Target, a bacterial KANL3/Tex30 alpha/beta hydrolase-like domain-containing protein: MDDVRYALDFLSHRYPGIPVILAGFSFGAYVGLRVGAVDGRVRALIGLGVPARSFNGDTLQGCTKPKLIIHGSRDEIAPYPLTARWFEQLPAPKTMIAVEGADHFFQGRLDEVQTIIASFVQTL

Starting nanobody, numbered sequentially along the chain: QVQLQESGGGLVQAGGSLRLSCTVSGRTSSSFTMGWFRQAAGKGREFVAAMVWGNNFTYHTDSVKGRFTISKDSAKNTMYLQMNSLKPEDTAVYYCAHFSASIISRSVDEVDNWGQGTQVTVSS

Computed backbone of the complex, before any changes:
């Protein structure tokens, strides 16, 4: 988590006053969402292949930032049903999109993931 | 129990427009998703568009992006699909879909409730 904070510190000094959208993949989503949920420099959160077990019951309570979760329905590394259950406990605003048939790495589906992210950024 | 009623289908020339409506009644969860699927003759149901009820996030399949717009009127418990620049390939039965969670899934297996469908026919 300190590496995420150091990156935010660097960006805030280099680009003062510019809001940040924080995106993380897999373990990086676990770290990034937890830091980004409470850090005032972060405007919105994106989690890709979120490992719900790593959160150990942490549901980001109190986070009012827009949250997007993108997850493959056949993800066997971060099982989709566990992430869906964790997602339902998150505070609003939140959105989850299932990428049907996709694995943990979204292999062959990255164009689709890009489209989803672009749609989310346009709502901010 | 959730009930869905579609309307607004019909016959239209290519290049024309239609607006579909879906009225939602019965018990809904505090957080849910509404969507449109379509089924052309001899094919399975395919995803068209969805929205999370209560926020600004919407998502459209690539083939209709820029032509179709999903929207809602919360006071009337009604979802809409504005269909512009219609093509013969858009000919299908259009189904309103309800998901009991704030998860956008494009899989027919994840839909909790379906409407009866409304026919859209686009002539060349």
């Amino acid at each position: 988590m300190d590496d995420v904070r150091y990156a935010l510190d660097f960006l805030s000094h280099r680009y003062p006053g510019i809001p940040v959208i924080l995106a993380g993949f897999s373990f990086g989503a676990y770290v990034g969402l937890r830091v980004g949920a409470v850090d005032g420099r972060v405007r919105a959160l994106i989690g890709l292949g979120v490992p719900a077990r790593s959160f150990n019951g942490d549901t980001l309570q109190g986070c009012t930032k827009p949250k997007l979760i993108i997850h493959g329905s056949r993800d066997e590394i971060a099982p989709y049903p566990l992430t869906a259950r964790w997602f339902e406990q998150l505070p609003a605003p939140k959105t989850m999109i299932a990428v049907e048939g996709a694995d943990h790495f979204f292999q062959g589906r990255l164009d689709e993931v890009q489209t989803i992210i672009a749609s989310f950024v346009q709502t901010l | 129990q959730v009930q869905l009623q579609e309307s607004g289908g019909g016959l239209v020339q290519a290049g024309g427009s239609l607006r579909l409506s879906c009225t939602v009644s019965g018990r809904t969860s505090s957080s849910f998703t509404m969507g449109w699927f379509r089924q052309a003759a001899g094919k399975g149901r395919e995803f068209v568009a969805a929205m999370v009820w209560g926020n600004n996030f919407t998502y459209h399949t690539d083939s209709v992006k820029g032509r179709f717009t999903i929207s809602k009127d919360s006071a009337k418990n009604t979802m809409y699909l504005q269909m512009n620049s219609l093509k013969p390939e858009d000919t299908a039965v259009y189904y309103c879909a309800h998901f009991s969670a704030s998860i956008i899934s494009r899989s027919v297996d994840e839909v909790d409730n379906w409407g009866q469908g409304t026919q859209v026919t686009v002539s060349s």

All structures were predicted, and the binding outcomes were computed from them rather than measured.

## Trial 1

N55I+F57Q+S107N was applied to the starting binder. In CDR2, N55 had hydrogen-bonded to the backbone of target K94, and F57 had rested against T95, I97, S119 and F120. In CDR3, S107 had contacted target E100. According to the model, the combination likely diminished binding. No reliable pose emerged, although losing an aromatic ring from a largely nonpolar patch was one plausible cause.

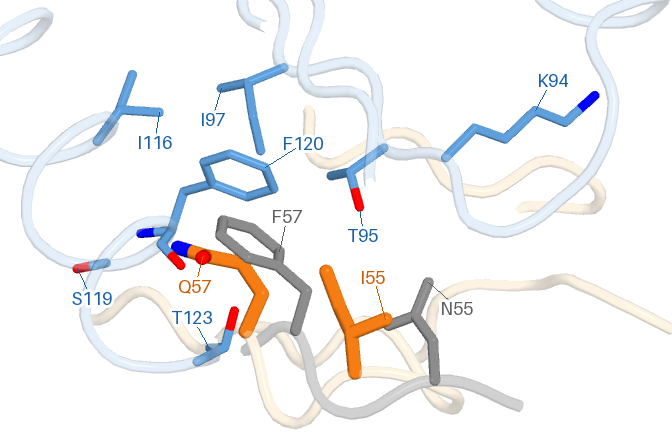
Binder mutations F57Q and N55I near target K94, T95, I97 and F120, with old side chains gray, new ones orange and target residues blue. In every panel, a dashed line is a polar contact in that particular model; the text follows the consensus of the predictions, so the two can differ.

## Trial 2

Y59F+S102N+S105G altered binder residues that had touched target I97 and I116 (Y59), lain against F87 (S102) and hydrogen-bonded to E100 (S105). The prediction flagged a loss of affinity. The variant could not be placed with confidence. Glycine cannot supply serine's side-chain hydrogen bond, but its share of the loss was unknown.

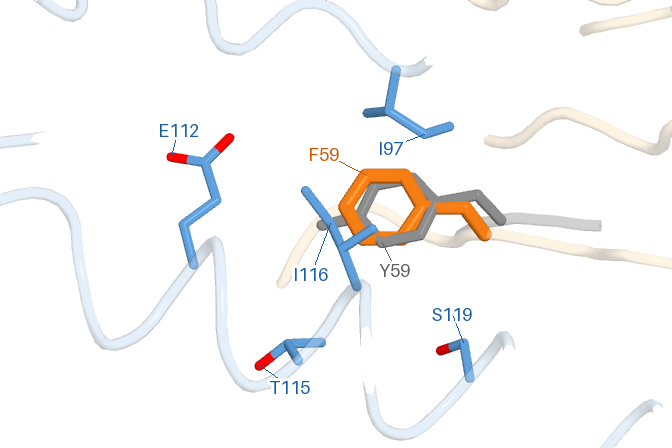
Y59F beside target I97, E112 and I116.

## Trial 3

N56D+Y59V+S105F changed binder N56, which had only grazed target T123, along with Y59 over I97 and I116 and S105 at E100. The predicted consequence was weakened binding. The pose was uncertain, though a bulky phenylalanine may have been a poor substitute for a hydroxyl facing a carboxylate.

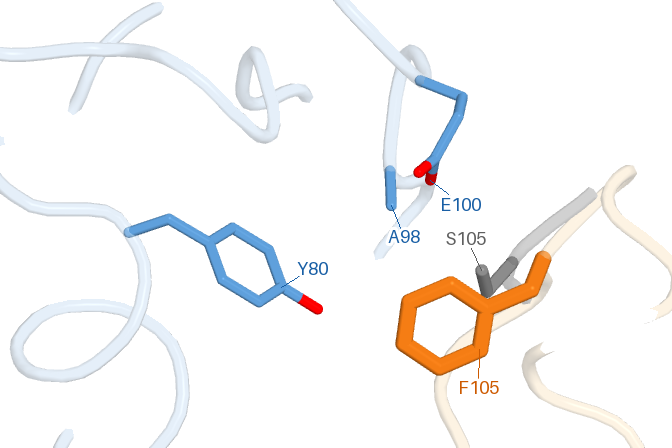
S105F near target Y80, A98 and E100.

## Trial 4

N55S alone shortened the binder side chain that had hydrogen-bonded to the backbone of target K94. The variant was expected to bind more weakly than the best design so far. No dependable pose was obtained. This isolated mutation suggested that a small polar group was not in itself sufficient at position 55.

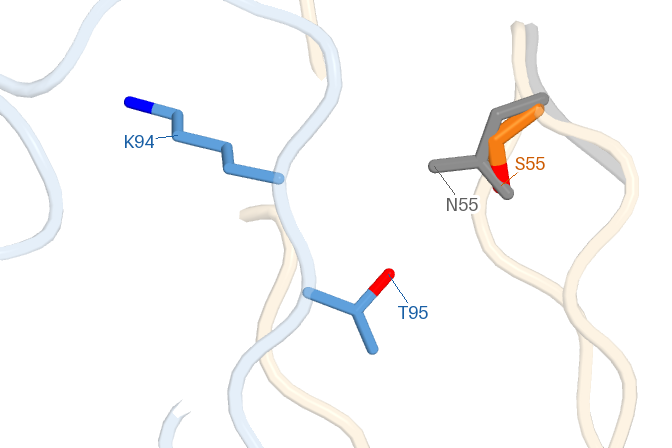
N55S beside target K94 and T95.

## Trial 5

N56V+F57T+S102D replaced binder N56 at the edge of target T123, F57 on the patch around I97 and F120, and S102 against F87. Swapping these in left a weaker predicted binder. Its placement was unresolved. Threonine offers far less nonpolar surface than phenylalanine, and a charge beside F87 may also have been costly.

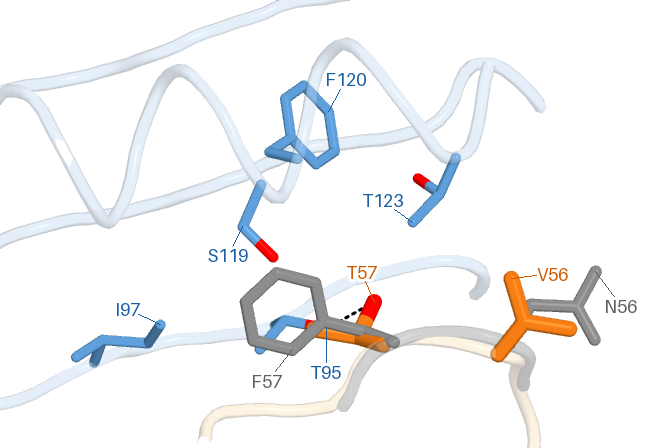
F57T and N56V near target T95, I97, F120 and T123.

## Trial 6

V52L+Y59N+S107D changed the binder residues lying against target T95 (V52), I97 and I116 (Y59), and E100 (S107). Affinity was estimated to be lower than that of the best design so far. Without a trustworthy pose, repulsion between the new aspartate and target E100 remained only a possible explanation.

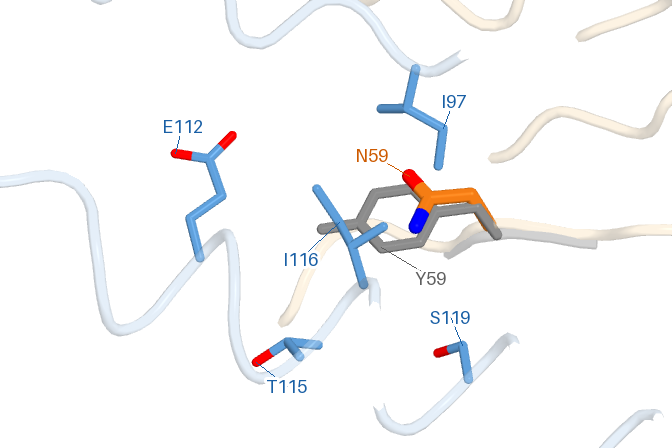
Y59N, laid onto the earlier design's pose, near target I97, E112 and I116.

## Trial 7

Y59M+I103V+S105A involved binder I103, which had nestled against target A84, F87 and M96, as well as Y59 over I97 and I116 and S105 at E100. The model indicated that the set likely reduced binding, and it gave no firm pose. Trimming I103 may have loosened the hydrophobic fit, while alanine could not hydrogen-bond to E100 through its side chain.

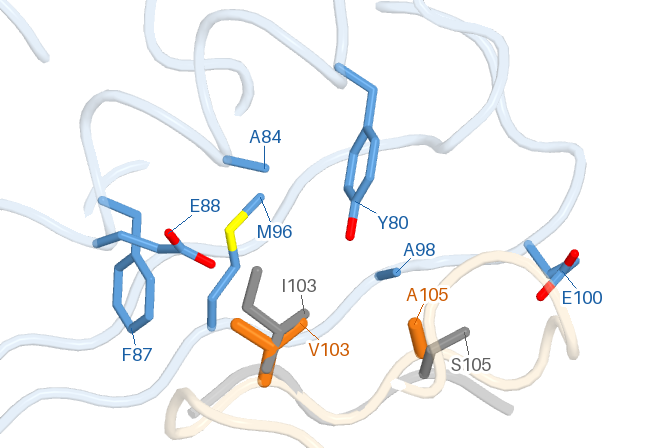
I103V and S105A near target A84, F87, M96 and E100.

## Trial 8

A101V+R106G+S107N lay entirely within CDR3. Binder A101 had brushed target E88, and S107 had contacted E100. R106 had formed a salt bridge with target E112 and a hydrogen bond to the A98 backbone, but had also sat near the like-charged target R109. The prediction flagged an affinity gain, and all three mutations were carried forward.

V101 now lay against target E88, G106 made no stable contact, and N107 only skimmed E100. Binder E110 gained a hydrogen bond to target Y80, while the Y59 contact with I97 and the S105 bond to E100 were lost. Relief of charge repulsion or a more flexible loop may have outweighed the lost salt bridge, but no mutation could be credited individually.

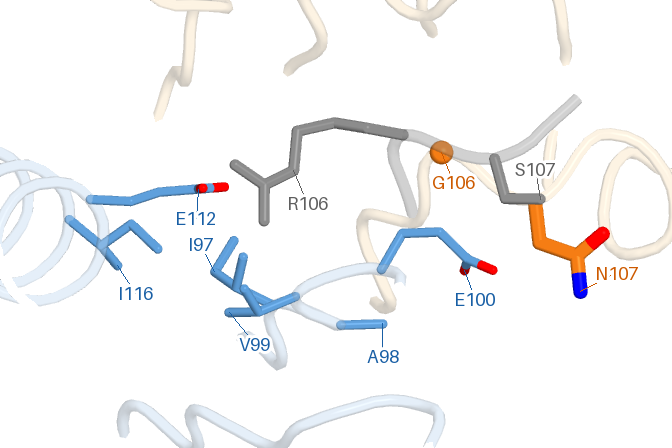
R106G and S107N near target A98, E100 and E112.

## Trial 9

N55F+F57L+D109E was made on this new design. Binder N55 had by then been hydrogen-bonding to target T95, F57 had still covered the patch around I97 and F120, and D109 had made no lasting contact. The computed consequence was weakened binding, with no credible pose. Removing the polar group at 55 or the ring at 57 could each have contributed.

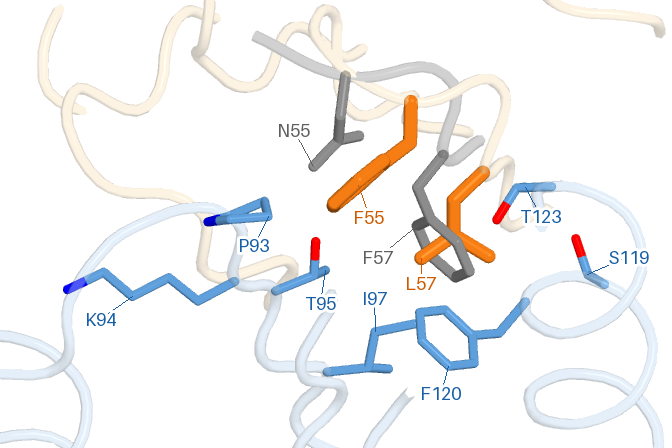
F57L and N55F near target P93, T95, I97 and F120.

## Trial 10

I104F+S105Q+E110A included binder I104, which had touched target I97 and paired backbone to backbone with M96 and A98. S105 had grazed A98, and E110 had leaned on and hydrogen-bonded to Y80. The variant was expected to bind far more weakly than the best design so far. No convincing pose was found. Larger side chains may have disturbed the pairing with the target strand, and alanine could not keep the Y80 bond.

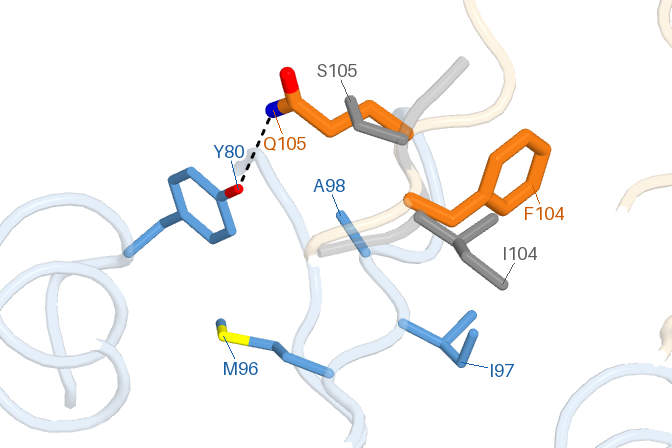
I104F and S105Q near target Y80, M96, I97 and A98.

## Trial 11

S31D+N55T+N56G spanned CDR1 and CDR2. Binder S31 had made no steady contact, N55 had hydrogen-bonded to target T95, and N56 had lightly touched T123. Introducing the set gave a much stronger predicted binder, which became the best design so far.

D31 formed a salt bridge with target K94. T55 kept a hydrogen bond to T95 and added contact with P93, consistent with threonine offering both a hydroxyl and a methyl group. G56 made no persistent contact but may have eased the CDR2 turn. The separate contributions were not tested.

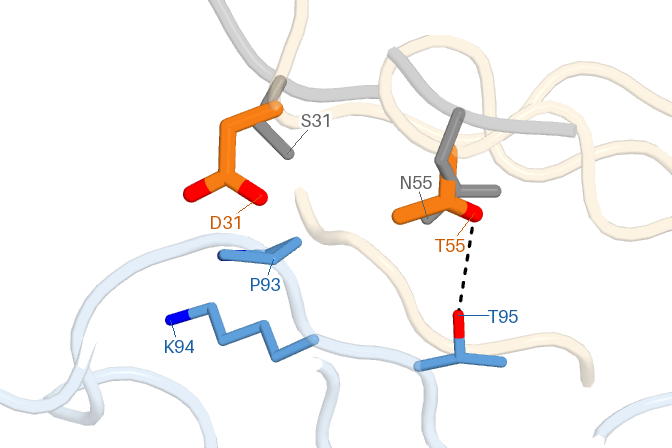
N55T and S31D beside target P93, K94 and T95.

## Trial 12

T55P+I104V+E110S altered binder T55 at target P93 and T95, I104 along the M96–A98 strand, and E110 at Y80. Affinity was estimated to be far lower than that of the best design so far.

V104 retained the backbone pairing and the I97 contact, but P55 merely brushed target T123 and S110 no longer engaged Y80. Binder V101 also left E88. New contacts from binder F57 to target L68 and I116, and a backbone hydrogen bond from binder T58 to S119, did not compensate. The losses at 55 and 110 were the likelier causes.

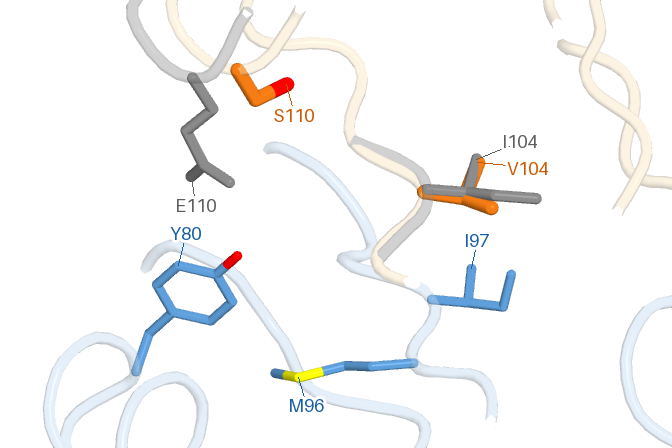
I104V and E110S near target Y80, M96 and I97.

## Trial 13

V101A alone restored the starting residue at a binder position where valine had rested against target E88. By the model's account, it likely enhanced binding, and it was retained. A101 still contacted E88, so the contacts did not explain the gain. The smaller side chain may simply have fitted better, which suggested that valine had not driven the improvement in trial 8.

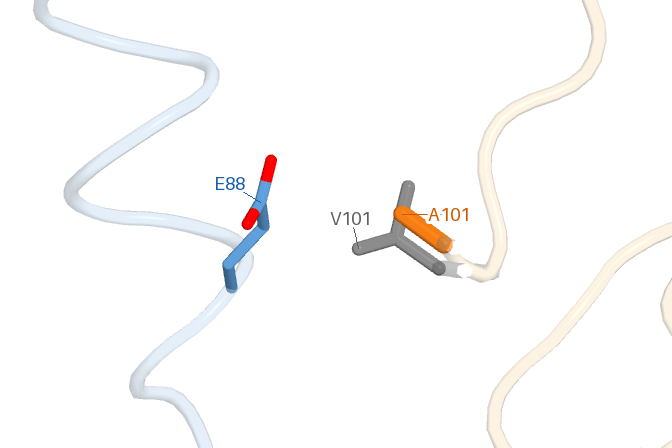
V101A beside target E88.

## Trial 14

S102T+I103H+G106F targeted CDR3. Binder S102 had touched target F87 and made a backbone hydrogen bond with M96, I103 had lain against F87 and M96, and G106 had skimmed E100. The prediction flagged a large loss of affinity, and the pose could not be established. A polar histidine probably suited the hydrophobic F87 and M96 surface poorly, although added bulk at 102 or 106 could also have mattered.

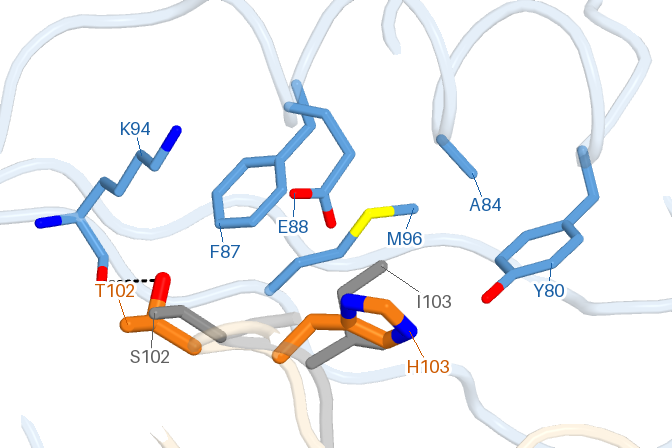
I103H and S102T near target A84, F87 and M96.

## Trial 15

Y59H+S102L+E110A changed binder Y59 on target I116, S102 at F87 and M96, and E110, which had bonded to Y80 while lying near the like-charged E100. The modelled consequence was greatly weakened binding.

H59 touched target I97 and I116, and L102 kept the serine's contacts while also reaching K94. However, A110 lost Y80, binder T55 lost P93 and T95, and A101 lost E88. The leucine may have displaced neighboring contacts, and the missing Y80 bond may have added to the cost.

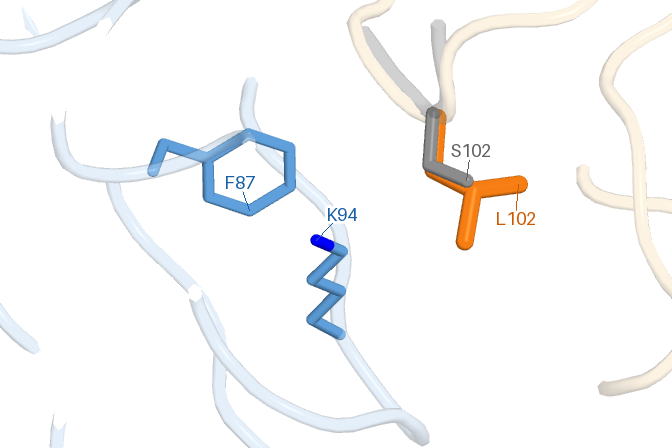
S102L beside target F87 and K94.

## Trial 16

Y59D alone replaced the binder tyrosine that had rested on target I116. The variant was expected to bind on par with the best design so far, and it was not adopted. D59 made only faint contact with target I97, while binder F57 picked up I116. The tyrosine therefore appeared dispensable in this design, perhaps because F57 could cover for it.

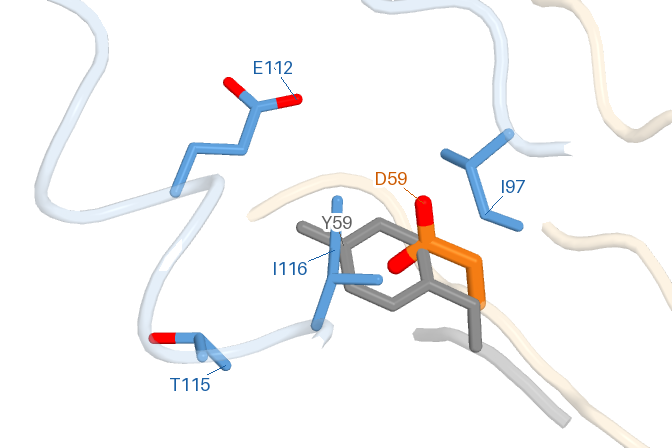
Y59D near target I97, E112 and I116.

## Trial 17

D31H+T55S+Y59R altered binder D31, by then only in light contact with target K94, T55 at P93 and T95, and Y59 on I116. Substituting all three left a much weaker predicted binder with no reliable pose. Serine lacks the methyl group that may have seated T55 against P93, and it had also fared poorly in trial 4. The lost negative charge near K94 or the long arginine could have contributed as well.

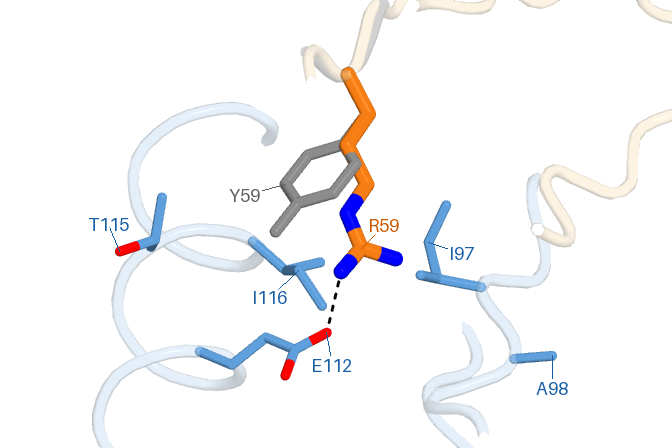
Y59R near target I97, E112 and I116.

## Final design and target preferences

The best design overall came from trial 13 and carried S31D+N55T+N56G+R106G+S107N. It had a confidently modelled interface and was predicted to bind far better than the starting nanobody.

Final sequence: QVQLQESGGGLVQAGGSLRLSCTVSGRTSSDFTMGWFRQAAGKGREFVAAMVWGTGFTYHTDSVKGRFTISKDSAKNTMYLQMNSLKPEDTAVYYCAHFSASIISGNVDEVDNWGQGTQVTVSS

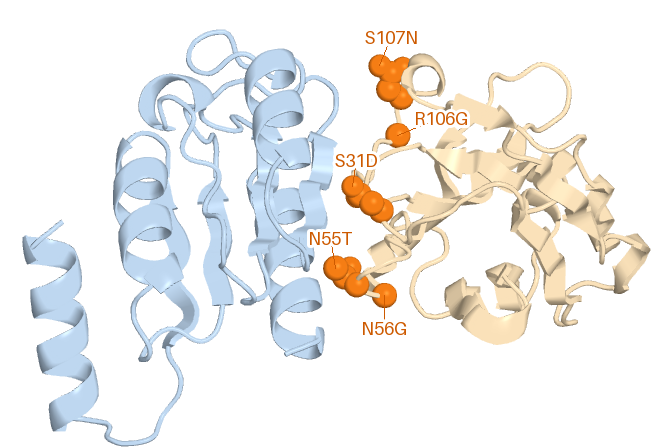
The final complex, with the target pale blue, the binder pale orange and side chains that differ from the start shown as orange spheres.

The predictions favored a binder whose CDR3 paired with the target's exposed strand, through backbone hydrogen bonds from S102 to M96 and from I104 to M96 and A98. Around this pairing, they favored hydrophobic side chains at binder 103 against F87 and M96 and at 104 against I97, with alanine rather than valine at 101 beside E88. Binder S105 hydrogen-bonded to target E100, and E110 to Y80. Every variant that replaced E110 fared far worse, though always alongside other mutations.

In CDR2, the favored arrangement placed V52 against target T95, the aromatic F57 over T95, I97, S119 and F120, and threonine at 55 to touch P93 while hydrogen-bonding to T95. Aspartate at binder 31 near target K94 and glycines at 56 and 106 accompanied predicted gains, but were never isolated. Neither the binder's Y59 ring nor its salt bridge to target E112 appeared essential.

The predictions argued against serine at binder 55. On the weaker evidence of combined mutations, they also disfavored nonpolar residues at 55, loss of the ring at 57, a polar residue at 103, and added bulk at 102, 104, 105 or the glycine at 106.